The target is a ricin B lectin domain-containing protein from Enterobacterales, or possibly one domain of it. The site combines helix, strand and loop residues, with nonpolar side chains lying among charged ones.

Target sequence: MIGILKYAADKTLALGVSDQIKDAKAVLLRADSSLDKILWDLNTSTGVISLAASDGNLALAIKNKAIASGTDIVLQVTNQNEPTQKWDFASKPGFILSQANKSYVIDDDTRGGAGTRVQLYEFNGSIAQQWKFVPLDRISALASE

Starting minibinder, 93 residues: MKEAIREAKEVVKELIRQLEARPKKAGEVKAKVSEEAGEVVARLIRAYAKNHPGLEAFMTIEYKDGYAIIKARPSGIHFLRLILEDLEEMEKQ

At the start, binder Phe58 and Phe79 both lie against target Leu35 and Leu39, while binder Arg73 and Ser75 make polar contacts with target Asp55. The binder's second and third helices also meet the target stretch from Leu136 to Ile139.

All structures and binding changes here are computational predictions, and none has been checked by experiment. Edits always name binder residues and are made on the current lead, which at first is the starting design.

## Design 1: Loop and third helix

What follows from p.Pro53Ser + p.Gly54Val + p.His78Leu + p.Asp86Tyr?

Predicted affinity decreases sharply. In the current lead, binder Pro53 makes a backbone hydrogen bond with target Leu35, with binder Gly54 close by. On the third helix, His78 touches target Ile2 and Asp86 forms a salt bridge with target Arg138, which tyrosine cannot make. The variant cannot be placed reliably, however, and no single edit can be blamed.

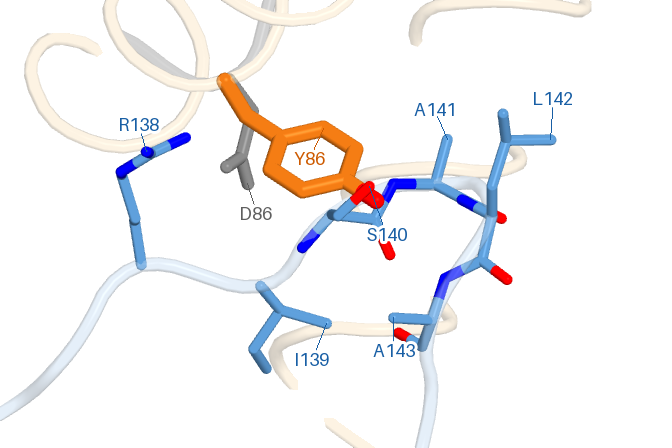
The p.Asp86Tyr edit is overlaid on the earlier pose near target Arg138 and Ile139, with the old side chain gray, the new one orange and target residues blue. Here and below, any dashes link polar atoms that lie close in one sampled model; only those that persist from model to model count as bonds in the text.

## Design 2: Glycine at 58

How does p.Phe58Gly fare?

It scores far below the current lead. From a binder loop, Phe58 spreads across target Leu35, Asp36, Leu39, Ala52 and Ala53. Glycine removes the side chain and frees the backbone, which probably explains why no dependable binding mode emerges.

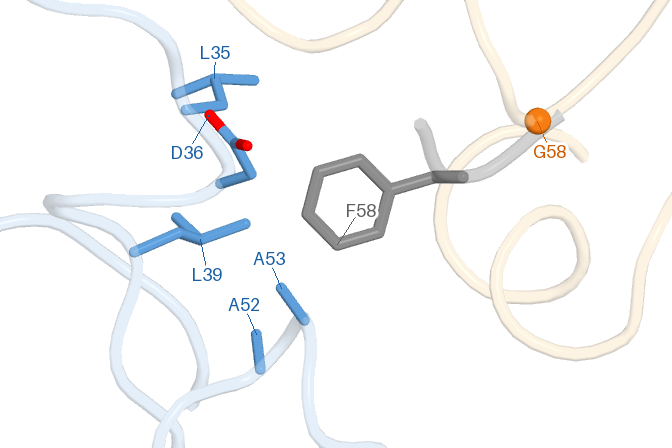
The p.Phe58Gly edit is overlaid on the earlier pose beside target Leu35, Leu39 and Ala53.

## Design 3: Valine at 58 with helix edits

What does p.Phe58Val + p.Asp86Phe + p.Glu89Thr + p.Met90Tyr do?

It brings a large predicted loss, with an uncertain pose. Binder Glu89 only grazes target Arg138, and binder Met90 has no lasting contact. Losing the ring at 58 or the charge at 86 seems a likelier cause, though the effects are not separated.

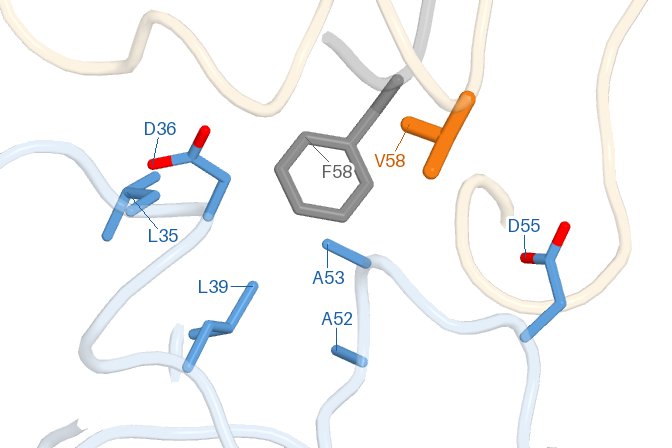
The p.Phe58Val edit appears with target Leu35, Leu39 and Ala52.

## Design 4: Threonine at 79

Where does p.Phe79Thr stand?

It scores far below the current lead. Phe79, on the binder's third helix, contacts target Leu35, Leu39 and Leu136. Small, polar threonine is presumably a poor cover for these leucines, and no trustworthy complex is predicted.

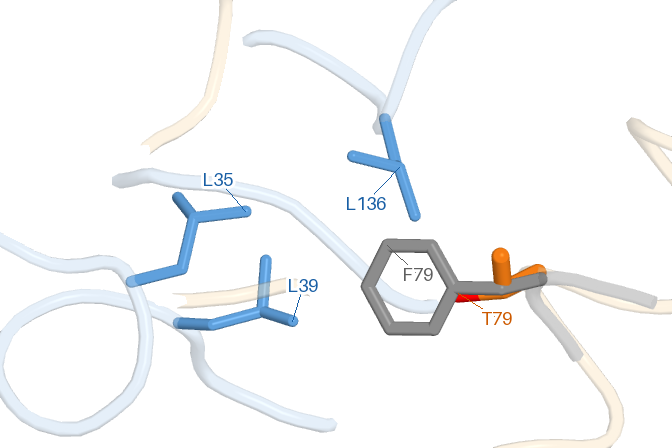
Target Leu35, Leu39 and Leu136 are drawn around p.Phe79Thr.

## Design 5: Tyrosine at 82

What is the effect of p.Leu82Tyr?

Predicted affinity decreases steeply. Leu82, also on the third helix, rests against target Leu136 and Asp137. A longer, rigid side chain with a hydroxyl may not fit there, but the variant's placement is too uncertain to tell.

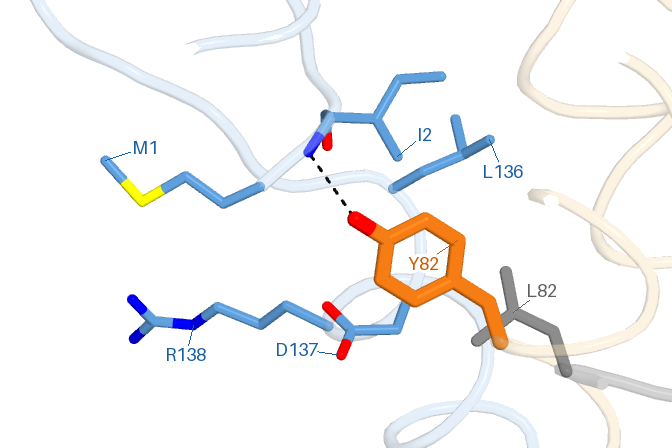
The p.Leu82Tyr edit is shown near target Ile2, Leu136 and Asp137.

## Design 6: Tyrosine at 78

How does p.His78Tyr compare?

The result is a predicted loss. Like histidine, tyrosine at this helix position touches target Ile2. Elsewhere, binder Tyr48 loses its hydrogen bond to the target Ile139 backbone, and binder Phe58 and Arg73 lose packing against target Leu39 and Ala53, respectively. The larger ring may nudge the whole interface out of register.

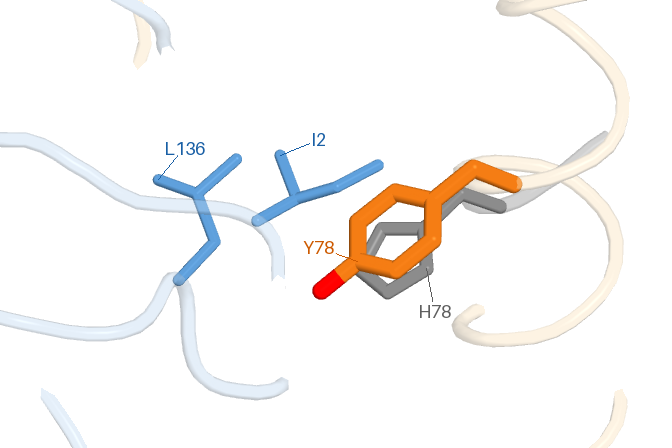
The p.His78Tyr edit appears beside target Ile2 and Leu136.

## Design 7: Positions 58, 74, 79 and 86

What happens with p.Phe58Tyr + p.Pro74Leu + p.Phe79Ile + p.Asp86Leu?

The design scores below the current lead. It alters both phenylalanines facing target Leu35, the proline against target Asp55 and the acid paired with target Arg138. Without a reliable pose, the contacts cannot say which matters most, or why the loss is milder than for some single edits.

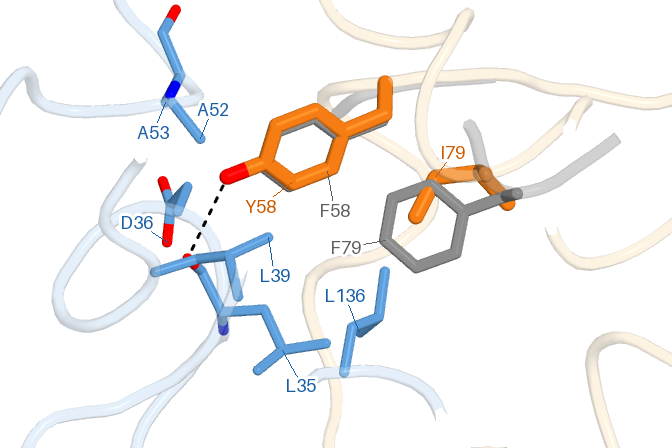
The p.Phe58Tyr + p.Phe79Ile edits are drawn with target Leu35, Leu39 and Leu136.

## Design 8: Leucine at 58

Which way does p.Phe58Leu move the prediction?

Predicted affinity decreases, though less than with glycine. Leucine may preserve part of the nonpolar contact with target Leu35 and Leu39, but it lacks the ring's broad face. Its own contacts remain unresolved.

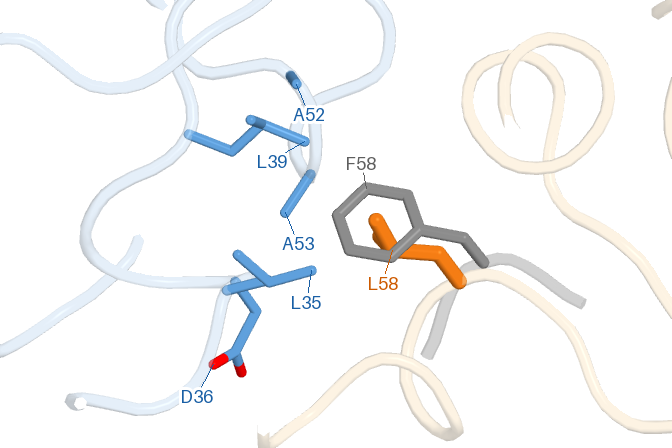
The p.Phe58Leu edit is shown with target Leu35, Asp36 and Leu39.

## Design 9: Positions 44, 58, 82 and 85

How does p.Leu44Val + p.Phe58Tyr + p.Leu82Trp + p.Glu85Asp turn out?

The predicted loss is large, and the binder finds no convincing placement. Binder Leu44 makes no regular target contact, while binder Glu85 lies against target Arg138. Extra bulk at 58 and 82 could crowd the interface, in keeping with p.Leu82Tyr, but this design isolates neither edit.

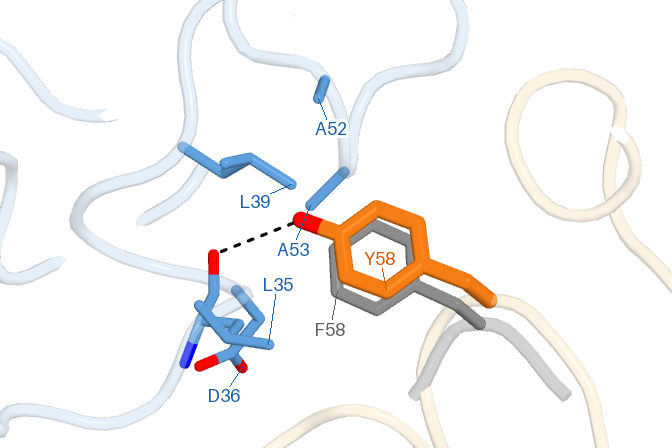
Target Leu35, Leu39, Ala52 and Ala53 are drawn near p.Phe58Tyr.

## Design 10: Leucine at 52

What is the effect of p.His52Leu?

Predicted affinity increases, and this becomes the current lead. The loop histidine contacts target Leu35 and Leu136, whereas leucine contacts target Leu35 and Ile139. A fully nonpolar side chain probably suits these neighbors better. The gain comes even though binder Asp86 gives up its hydrogen bond to the target Ile139 backbone.

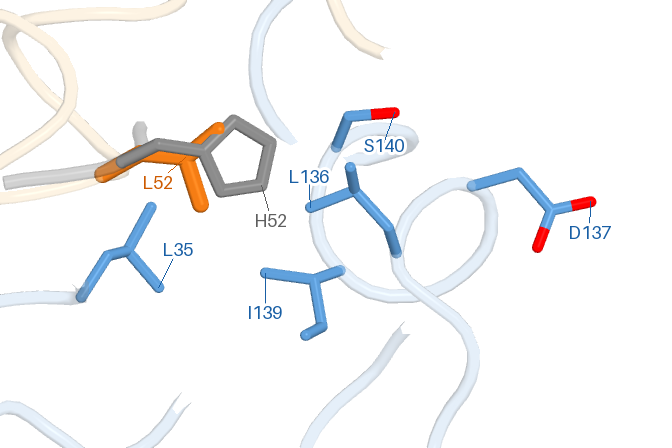
The p.His52Leu edit appears among target Leu35, Leu136 and Ile139.

## Design 11: Lysine at 73

With Leu52 carried forward, how does p.Arg73Lys fare?

It scores above the current lead and replaces it. In this loop, lysine keeps arginine's hydrogen bond to the target Ala53 backbone and its packing against target Ala53 and Asp55, but not the salt bridge to Asp55. Binder Leu52 now reaches target Ser140, and binder Ala57 meets target Asp36. The local contacts do not explain the gain, which may come from a better seating overall.

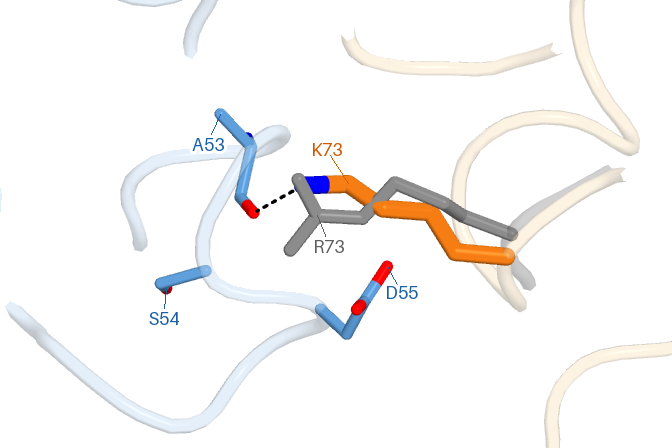
The p.Arg73Lys edit is shown beside target Ala53, Ser54 and Asp55.

## Design 12: Positions 54, 58, 73 and 86

What follows from p.Gly54Ile + p.Phe58Ile + p.Lys73His + p.Asp86Glu?

Predicted affinity decreases greatly, leaving no credible pose. Binder Gly54 lightly brushes target Ser34 and Leu35, so isoleucine may lack room. The ring at 58 also goes, as does the lysine bonded to target Ala53, while binder Asp86 is by now marginal to the interface. The causes cannot be separated.

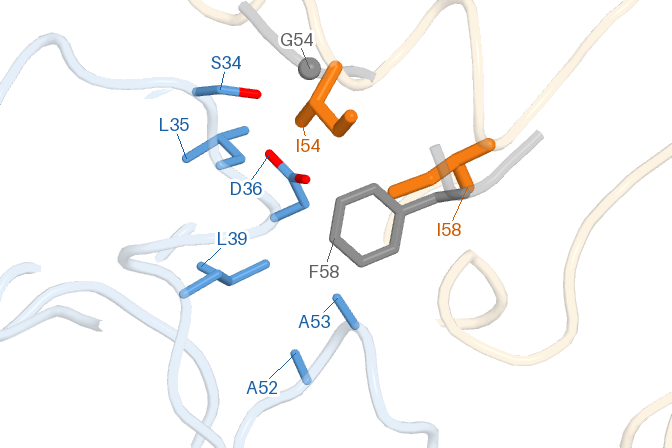
The p.Gly54Ile + p.Phe58Ile edits are overlaid on the earlier pose near target Ser34, Leu35 and Leu39.

## Design 13: Loop and strands

Where does p.Pro53Lys + p.Ala57Lys + p.Lys64Glu + p.Ala68Val stand?

It gives a predicted gain, and all four edits pass into the current lead. Binder Lys53 keeps the backbone hydrogen bond with target Leu35 and adds contact with target Ser33 and Ser34. Binder Lys57 forms a salt bridge with target Asp36, which alanine only touches. Strand positions 64 and 68 have no stable target contact before or after, so the loop lysines are plausible contributors, although no edit is tested alone.

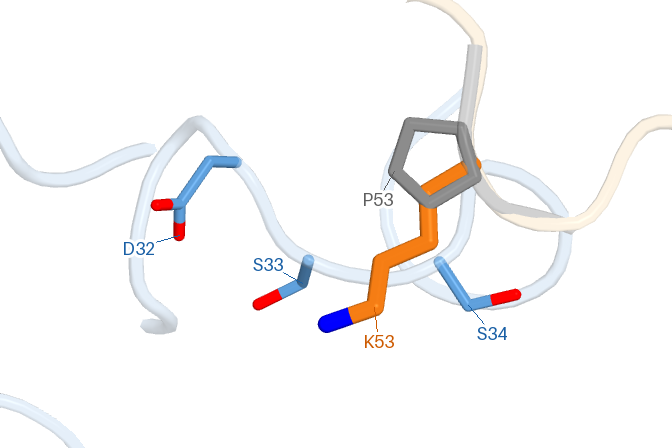
The p.Pro53Lys edit appears with target Asp32, Ser33 and Ser34.

## Design 14: Tryptophan at 51

What does p.Asn51Trp do?

It scores far below the current lead. Asn51, on the binder's second helix, touches target Ala143. Tryptophan instead lies against target Ile139 and Leu142, and the binder shifts. Binder Tyr48 and Leu55 gain contacts with target Ile139 and Leu35, respectively, but binder Leu52 loses target Leu35, Ile139 and Ser140. The bulky ring apparently displaces more useful packing than it adds.

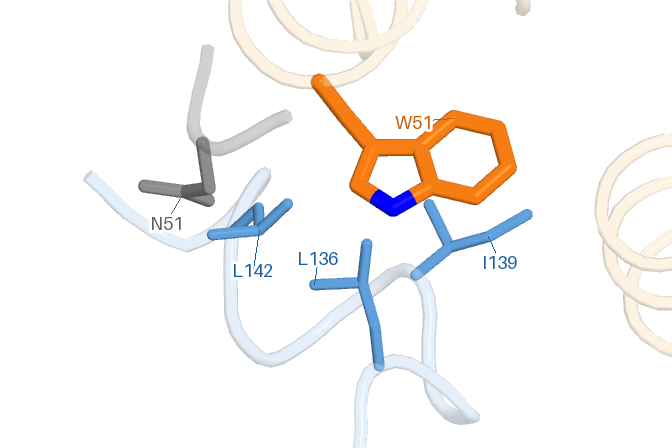
The p.Asn51Trp edit is shown near target Leu136, Ile139 and Leu142, with the old binder overlaid on the new pose.

## Design 15: Glutamate at 58

How does p.Phe58Glu compare?

A large predicted loss results, with no well-defined complex. Glutamate would put a negative charge where the ring meets target leucines and alanines, next to target Asp36. Lost packing, charge burial and repulsion could all contribute.

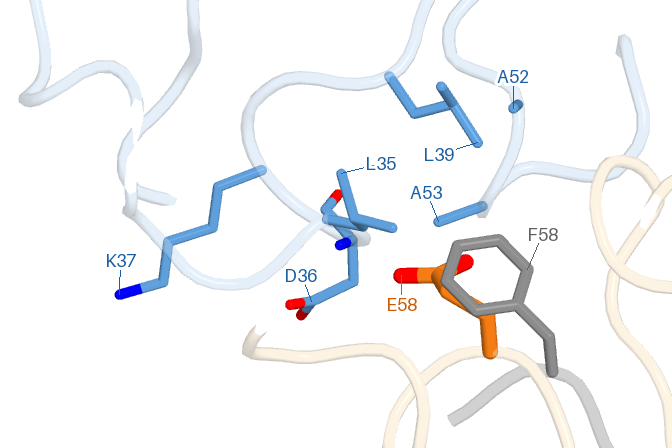
The p.Phe58Glu edit is overlaid on the earlier pose beside target Leu35, Asp36 and Leu39.

## Design 16: Isoleucine at 74

What happens with p.Pro74Ile?

Predicted affinity decreases. At the start of the third helix, isoleucine keeps proline's contact with target Asp55 and adds a hydrogen bond to it from the backbone. However, binder Lys53 loses target Ser33 and binder Phe79 loses target Leu39. Proline's rigidity may be worth more than the added bond.

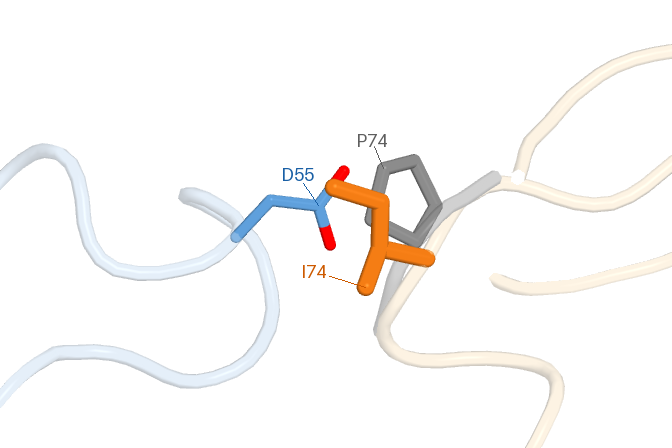
The p.Pro74Ile edit is drawn beside target Asp55.

## What the predictions favor

Design 13 is the best overall and scores far above the start in predicted affinity. It carries p.His52Leu + p.Pro53Lys + p.Ala57Lys + p.Lys64Glu + p.Ala68Val + p.Arg73Lys.

Final sequence: MKEAIREAKEVVKELIRQLEARPKKAGEVKAKVSEEAGEVVARLIRAYAKNLKGLEKFMTIEYEDGYVIIKAKPSGIHFLRLILEDLEEMEKQ

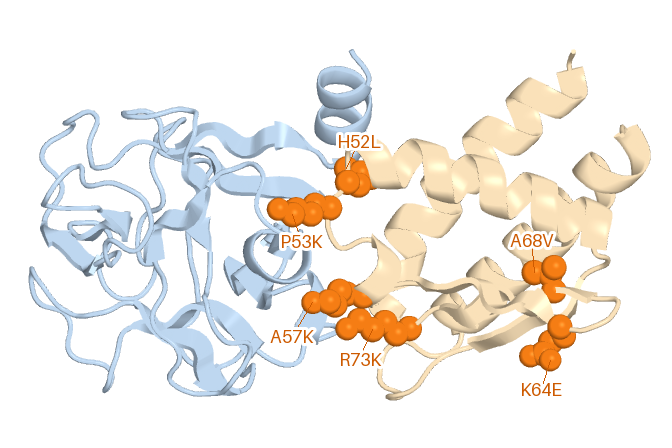
The final complex shows the target in pale blue and the binder in pale orange, with side chains that differ from the start as orange spheres.

The predictions favor a nonpolar center over target Leu35, Leu39, Leu136 and Ile139, supplied by binder Phe58, Phe79, Leu52 and Leu82. Every design that replaces Phe58 or Phe79 scores below the one it comes from.

Around that center, they favor binder Lys73 bonded to the target Ala53 backbone, Pro74 against target Asp55 and His78 beside target Ile2. Binder Ser75 also hydrogen bonds to target Asp55, but is never varied. Binder Lys53 beside target Ser33 and Ser34, and binder Lys57 paired with target Asp36, have support only as part of a combined change.

The predictions argue against shrinking either phenylalanine, putting charge at binder position 58, or placing larger aromatic side chains at binder positions 51, 78 and 82. They also disfavor new contacts that come at the expense of packing against the target's leucines.